Student: A phenylalanine sits almost at the tip of the target's chain, in a site that mixes aromatic rings with glutamates. The target is acyl carrier protein from Caenorhabditis: MFEEYLNAPTVEGKVQQLIGFLVQKDASEIGNDFAFRDEDPDRAEYFNTMIAEALTSFFNVPSDLSDVEPLNTVQDIVDRINNAE

The starting design is a 94-residue minibinder: SKDEKKKDTLLKFVSFLKFAYLRDYYSPDNKEVANKIKEYAEKMKEIVRNADMGNLEKLKEELSETVKELHDFLGIEYDEEEFKKEVEKAYNLN

Co-folded model of the target and the binder:
């Protein structure tokens, strides 16, 4: 169910859940300094596509692939969401 | 209104379905798949926007028909009963 994917009460928690979903780890294993591109460097375009879609659809931060390419950690994504407010 | 809250919840359900299909079936080598998933997700959103919230069974049938077409395109099996169960869960969240 969609509520089980991004149900954390904070932006930080939601992004931890998102990245955990993409790397197939529990959100509790995903710290804010987690460098998801280093975890799976061969999947850069996949991460860009999925994170851009999530930012646009779930966080209401319209994002294209170039907006996501420089984001390397969970904290980078959190900062983008918070700065768009 | 209760109906607008139910529609909002169902639209979020469709957005998560879109995301899950993209996660599972999109690859950079086949962007046609991404375009089709986006197309079918938009069709499902229009079904929800136009739905009579008093007629859950019709909503389930219309969404099911659309998801079946997407599963046929993706070449994957479709479990109609499980999908309709998920629609009902989303419908009942509010």
């Amino acid at each position: 169910m969609f509520e089980e994917y991004l149900n954390a009460p904070t932006v930080e928690g939601k992004v931890q859940q998102l990245i955990g979903f993409l790397v197939q780890k529990d959100a509790s294993e995903i710290g804010n300094d987690f460098a998801f591109r280093d975890e799976d460097p061969d999947r850069a375009e996949y991460f860009n596509t999925m994170i851009a879609e999530a930012l646009t659809s779930f966080f209401n931060v319209p994002s294209d692939l170039s907006d996501v390419e420089p984001l390397n950690t969970v904290q980078d994504i959190v900062d983008r969401i918070n700065n768009a407010e | 209104s209760k109906d607008e809250k139910k529609k909002d919840t169902l639209l979020k359900f469709v957005s998560f379905l879109k995301f899950a299909y993209l996660r599972d079936y999109y690859s950079p080598d086949n962007k046609e798949v991404a375009n089709k998933i986006k197309e079918y997700a938009e069709k499902m959103k229009e079904i929800v926007r136009n739905a009579d919230m008093g007629n859950l069974e019709k909503l389930k049938e219309e969404l099911s028909e659309t998801v079946k077409e997407l599963h046929d395109f993706l070449g994957i099996e479709y479990d109609e009963e499980e999908f309709k169960k998920e629609v009902e869960k989303a419908y009942n969240l509010n």

How do they meet?

Tutor: Mainly through the binder's helix 1, which lies against the target's Phe2, Phe21, Met50, Glu53 and Phe58. Every structure and binding outcome here comes from computation, not measurement.

Student: What is the expected outcome of F19P/A90V? The binder's Phe19, in helix 1, rests against the target's Leu18, Phe21, Leu22, Met50, Ala54 and Phe58. The binder's Ala90, in helix 4, has no steady partner.

Tutor: Binding is predicted to be weaker than for the start, which remains the running best. The candidate has no reliable pose. Proline likely disrupts the contact helix, though the swaps aren't separated.

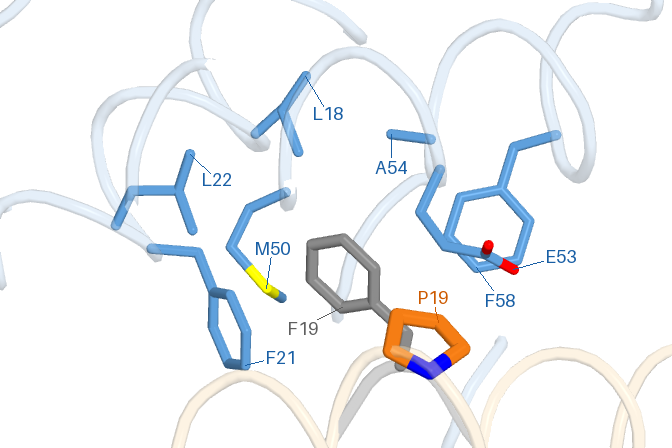
F19P, with the old side chain gray, the new one orange and target residues, including Phe21, Met50 and Phe58, blue. Each close-up shows one of several predicted models, with close polar atoms joined by dashes; the discussion ignores those that don't recur across predictions.

Student: Gain, loss or no change from E86M? The binder's Glu86, in helix 4, only grazes the target's Met1.

Tutor: Essentially no predicted change, so it isn't adopted. The new contacts are uncertain, but such a peripheral position may matter little.

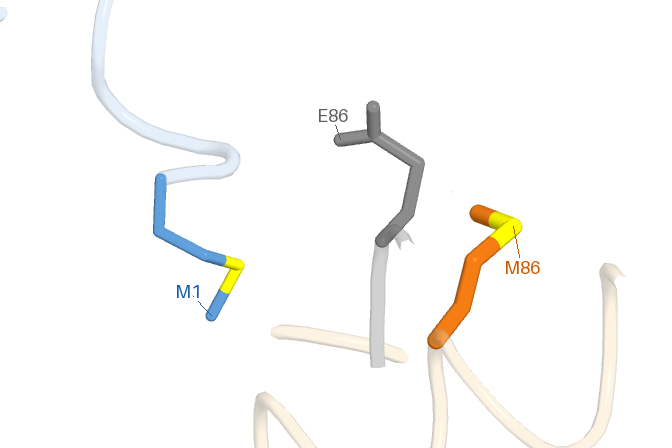
E86M beside the target's Met1.

Student: Which way does predicted affinity move with F16V/Y26F? The binder's Phe16, in helix 1, meets the target's Phe2, Tyr5 and Phe58, while the binder's loop residue Tyr26 meets the target's Thr49.

Tutor: It is predicted to stay about level, and the start stands. With no trustworthy pose, I can't say why losing a ring and a hydroxyl is tolerated.

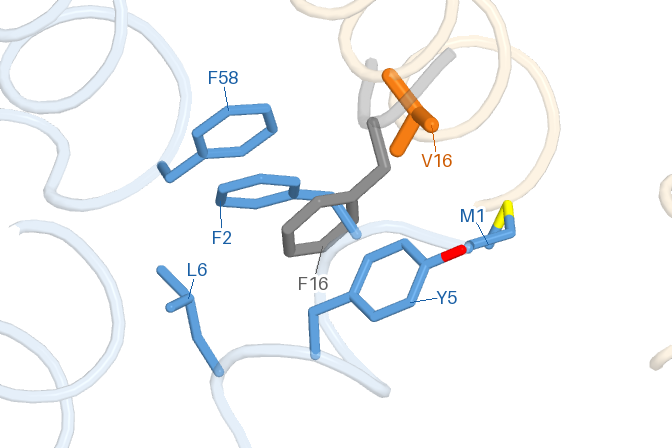
F16V near the target's Phe2, Tyr5 and Phe58.

Student: E86L, again at that glancing contact with the target's Met1: keep or toss?

Tutor: Either, as modelled binding hardly changes, so Glu86 stays. Placement is again uncertain, but neither hydrophobic replacement seems to offer anything here.

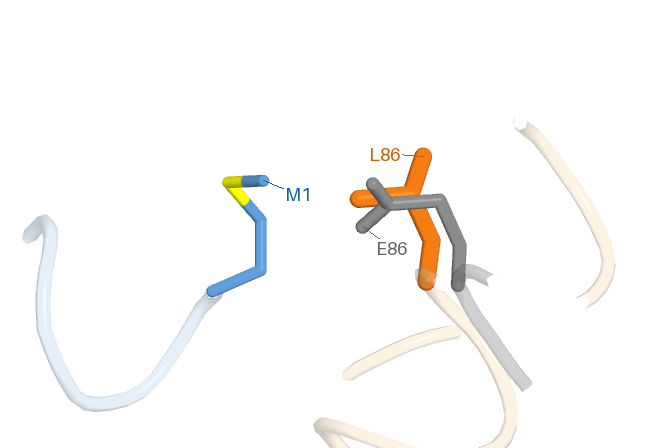
E86L beside the target's Met1.

Student: Would F16Y be worth keeping? It adds a hydroxyl to the ring facing the target's Phe2, Tyr5 and Phe58.

Tutor: Not especially; predicted binding barely moves. Tyrosine holds the target's Phe2 and Phe58 but loses Tyr5, so the ring probably does much the same job.

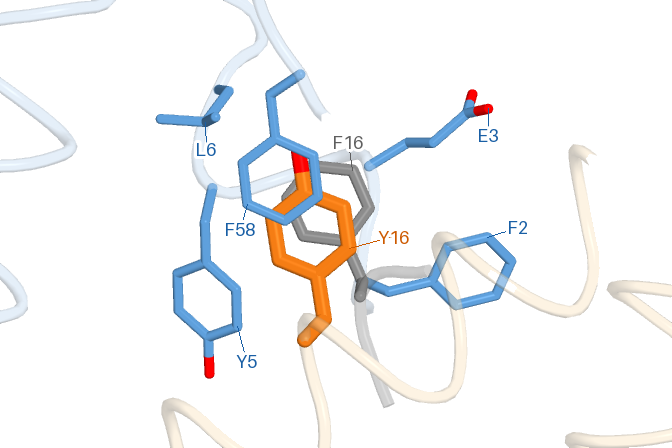
F16Y among the target's Phe2, Tyr5 and Phe58.

Student: What should I expect from A34V? The binder's Ala34, in helix 2, makes no lasting target contact.

Tutor: Binding is expected to improve, and this becomes the running best. Valine makes no steady contact either. The binder's Tyr26 moves from the target's Thr49 to Glu45, and the binder's Phe16 leaves the target's Phe58. The effect may be indirect; the contacts don't explain it.

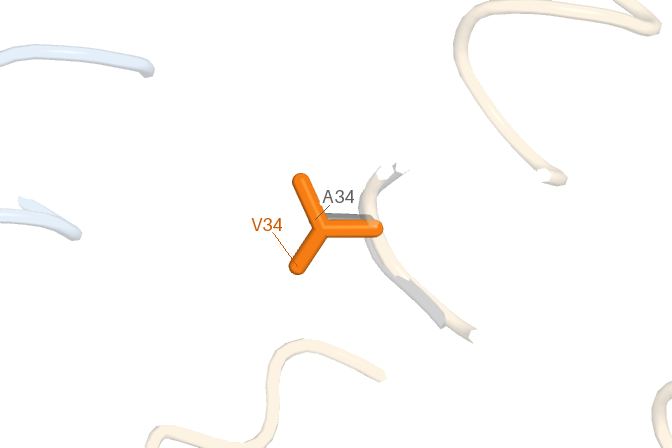
A34V, with no target residue close enough to draw.

Student: Gain, loss or no change from K18N/Y26K? The binder's Lys18, in helix 1, forms a salt bridge with the target's Glu53. The binder's Tyr26 lies against the target's Glu45 and Tyr46, hydrogen-bonding to the latter's backbone.

Tutor: A predicted loss. No dependable pose emerges, and removing the salt bridge, the ring or both could be responsible.

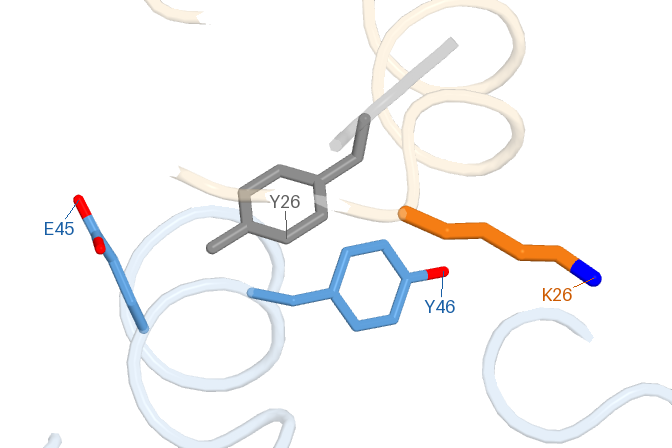
Y26K beside the target's Glu45 and Tyr46.

Student: Where does computed affinity go with R23V/L93V? The binder's Arg23, in helix 1, leans on the target's Phe21, and the binder's Leu93, in helix 4, brushes the target's Met1.

Tutor: Downward, in the prediction. The new contacts are unresolved. Valine may be too short to replace arginine against that ring, though either swap could contribute.

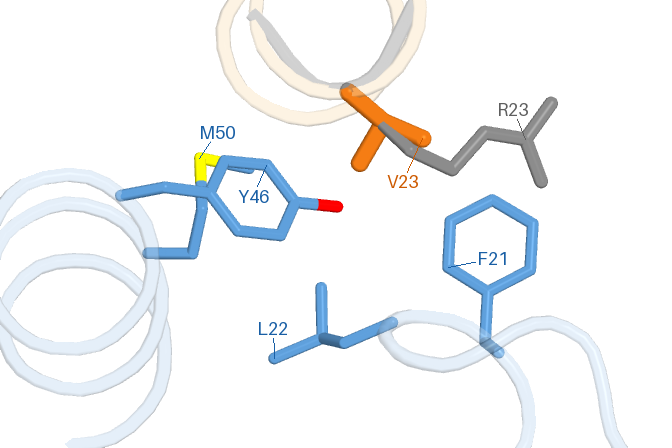
R23V near the target's Phe21, Leu22, Tyr46 and Met50.

Student: F19V/N30D: keep or toss? The binder's Phe19 now touches the target's Leu18, Phe21, Met50, Glu53 and Phe58, while the binder's loop residue Asn30 has no steady partner.

Tutor: Keep; predicted binding improves greatly, and both join A34V in the running best. Val19 retains the target's Phe21, Met50 and Glu53, while the binder's Asp30 finds no partner. The binder's Ser15, Arg23 and Lys45 gain hydrogen bonds to the target's Glu53, Phe21 backbone and Ser57, respectively. A smaller side chain may let the helix settle better, but N30D could share the credit.

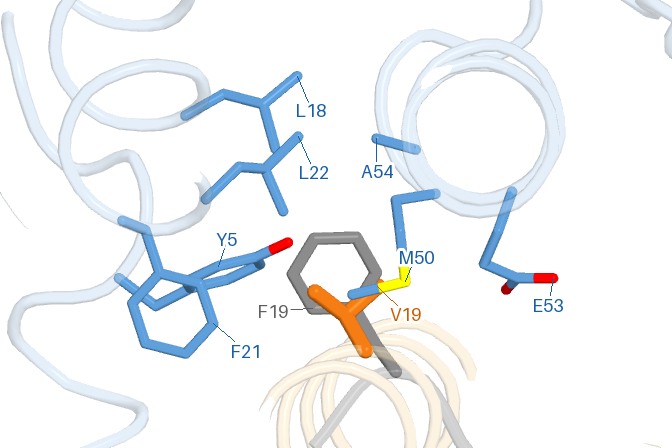
F19V facing the target's Phe21, Met50 and Glu53.

Student: Is S15T/Y26R worth adopting? The binder's Ser15, in helix 1, hydrogen-bonds to the target's Glu53. The binder's Tyr26 rests on the target's Glu45 and Tyr46, with a hydrogen bond to Glu45.

Tutor: No, computed binding declines sharply, with no convincing pose. Threonine's extra methyl may fit poorly, or arginine may be a poor substitute for the ring despite the nearby acid.

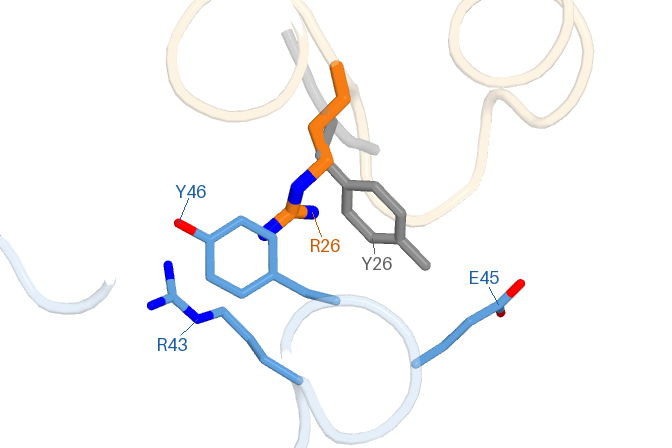
Y26R near the target's Arg43, Glu45 and Tyr46.

Student: What is expected of F16V/K18H? The binder's Phe16 now contacts the target's Met1, Phe2, Tyr5 and Phe21, and the binder's Lys18 still pairs with the target's Glu53.

Tutor: Predicted binding is much weaker. Val16 has no steady contact, and His18 touches the target's Glu53 without a salt bridge. The pose shifts, costing the binder's Ser15 its hydrogen bond and Ala90 its contact with the target's Phe2. Lost aromatic packing is a plausible contributor.

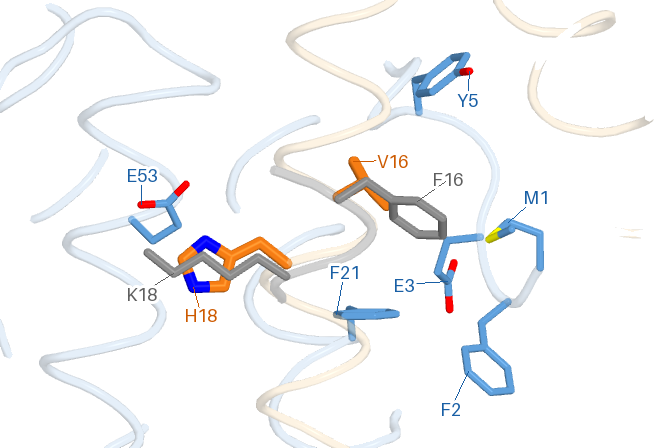
F16V/K18H with the target's Phe2, Tyr5, Phe21 and Glu53.

Student: Gain, loss or no change from F13S? The binder's Phe13, in helix 1, sits against the target's Phe2.

Tutor: A large predicted loss. Serine still reaches Phe2, while the binder's Phe16 loses the target's Met1. A small polar group presumably cannot cover a ring as another ring does.

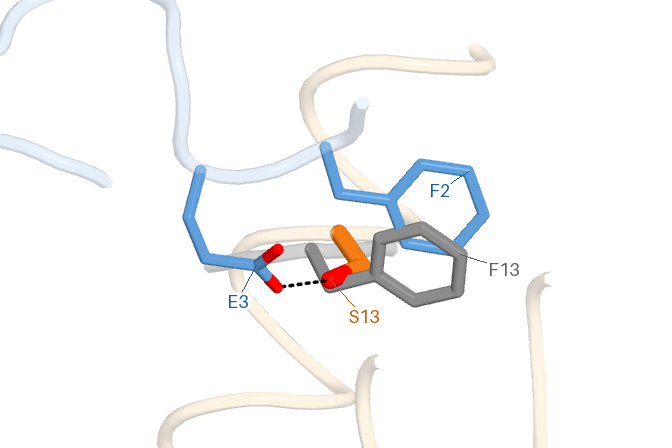
F13S beside the target's Phe2 and Glu3.

Student: Which way does R23E move modelled affinity? The binder's Arg23 lies on the target's Phe21 and hydrogen-bonds to its backbone.

Tutor: Steeply downward, by prediction. The candidate can't be placed reliably. Glutamate cannot donate that hydrogen bond, and its charge probably suits this acidic target poorly.

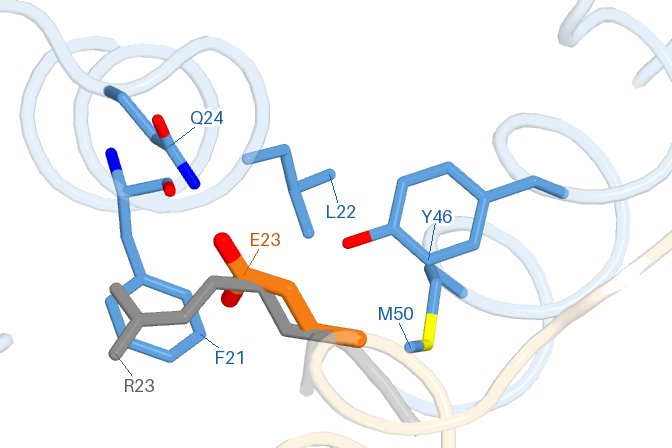
R23E near the target's Phe21, Leu22 and Gln24.

Student: V19L, where the binder's valine meets the target's Phe21, Met50 and Glu53: keep or toss?

Tutor: Either; expected binding is about the same, so valine stays. Leucine trades the target's Phe21 for Tyr5, and the hydrogen bond to the target's Ser57 passes from the binder's Lys45 to Ser15. Both aliphatic side chains seem to fit.

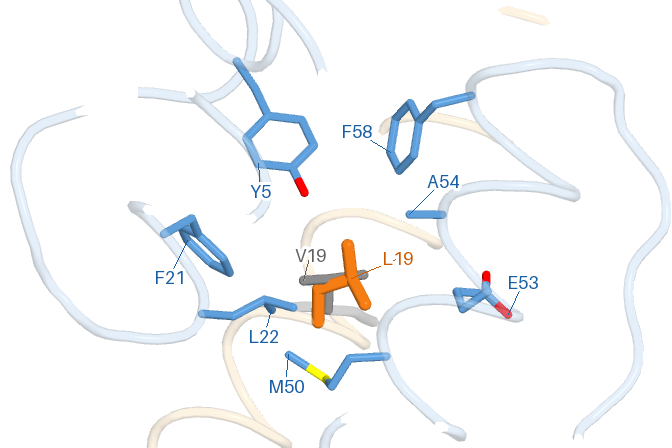
V19L among the target's Tyr5, Phe21, Met50 and Glu53.

Student: Would F13W/F16V be worth keeping? Both binder rings touch the target's Phe2, and Phe16 also reaches its Met1, Tyr5 and Phe21.

Tutor: No, modelled binding falls a long way. Trp13 only skims the target's Met1 and Glu3, while Val16 meets its Phe2 and Glu3. The binder's Thr9 and Lys12 lose the target's Phe2, and Val19 loses the target's Met50. Enlarging one residue apparently fails to compensate for shrinking its neighbour.

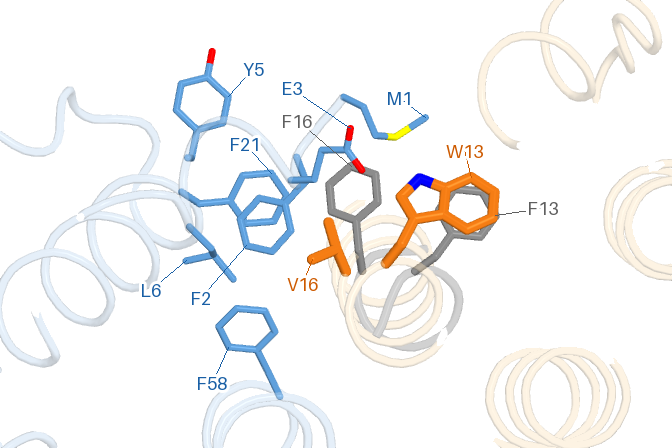
F13W/F16V around the target's Met1, Phe2, Glu3 and Tyr5.

Student: What is the likely outcome of A20W/K45V? The binder's Ala20, in helix 1, just reaches the target's Phe21. The binder's Lys45, in helix 2, makes a salt bridge to the target's Glu53 and a hydrogen bond to its Ser57.

Tutor: Binding is expected to diminish greatly. Trp20 packs against the target's Tyr5 and Phe21, but Val45 has no steady partner, and the binder's Thr9 and Lys12 leave the target's Phe2. Lost polar contacts, added bulk or both may outweigh the new packing.

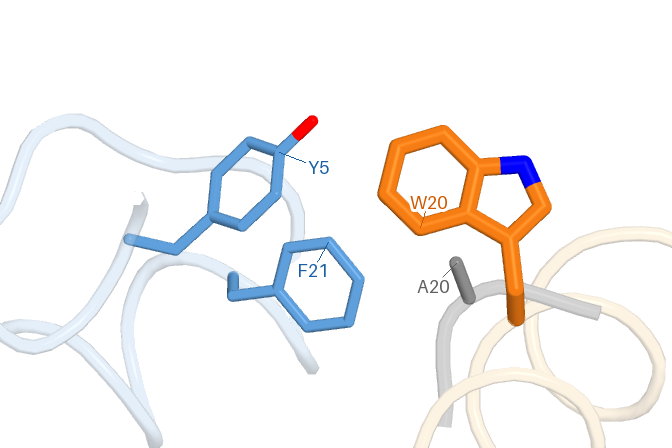
A20W beside the target's Tyr5 and Phe21.

Student: Gain, loss or no change from K18Y/K89N? The binder's Lys18 has its salt bridge to the target's Glu53, and the binder's Lys89, in helix 4, grazes the target's Glu3.

Tutor: A predicted gain, so both enter the running best. Tyr18 lies against the target's Glu53, and Asn89 still grazes its Glu3. The binder's Ala20 and Arg23 gain packing with the target's Phe21 and Gln24, respectively, though the binder's Lys45 loses its hydrogen bond. The binder's Glu86 also no longer sits near the target's like-charged Glu3. Better packing or less repulsion could explain it; neither swap is isolated.

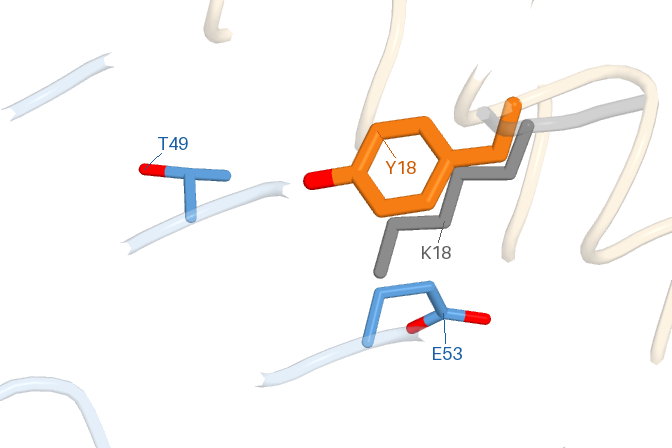
K18Y beside the target's Thr49 and Glu53.

Student: Where does predicted affinity go with S15T alone? The binder's Ser15 hydrogen-bonds to the target's Glu53 and touches its Phe58.

Tutor: Far downward, in the model. Threonine contacts the target's Glu53, Ser57 and Phe58, but hydrogen-bonds to Ser57 instead. Its methyl probably disturbs a close polar fit, which may also have hurt S15T/Y26R.

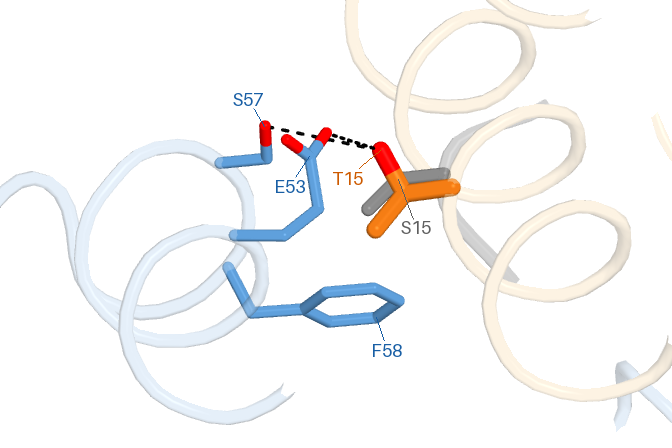
S15T among the target's Glu53, Ser57 and Phe58.

Student: Which design is best overall?

Tutor: The one carrying K18Y/F19V/N30D/A34V/K89N, predicted to bind far better than the start, with a confidently modelled interface: SKDEKKKDTLLKFVSFLYVAYLRDYYSPDDKEVVNKIKEYAEKMKEIVRNADMGNLEKLKEELSETVKELHDFLGIEYDEEEFKKEVENAYNLN

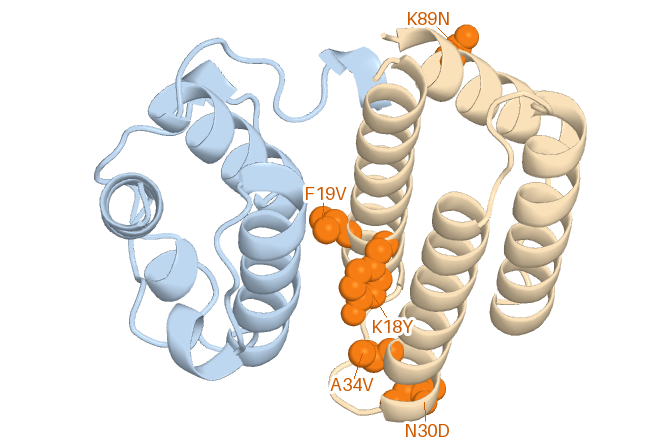
The final complex, with the target pale blue, the binder pale orange and side chains that differ from the start as orange spheres.

Student: So what does this target want from a binder?

Tutor: The predictions favor a helix that surrounds the target's Phe2, using the binder's Phe13 and Phe16 with support from Thr9, Lys12, Ala90 and Leu93. A ring at 16 looks safest: valine is tolerated in an early pair, but appears in two large later losses.

Against the target's Phe21 and Met50, they favor valine or leucine at binder position 19, alongside the binder's Leu22 and a long, positive Arg23. The binder's Tyr26 supplies a ring against the target's Tyr46. Around the target's Glu53, they favor a small hydrogen-bonding Ser15 and a positive Lys45 on the binder, while position 18 can carry tyrosine and need not form a salt bridge.

They argue most directly against serine at binder position 13, threonine at 15 and glutamate at 23. Proline at 19, a positive charge at 26, and bulk at 20 combined with losing Lys45 also look unfavorable, though that evidence comes only from paired swaps.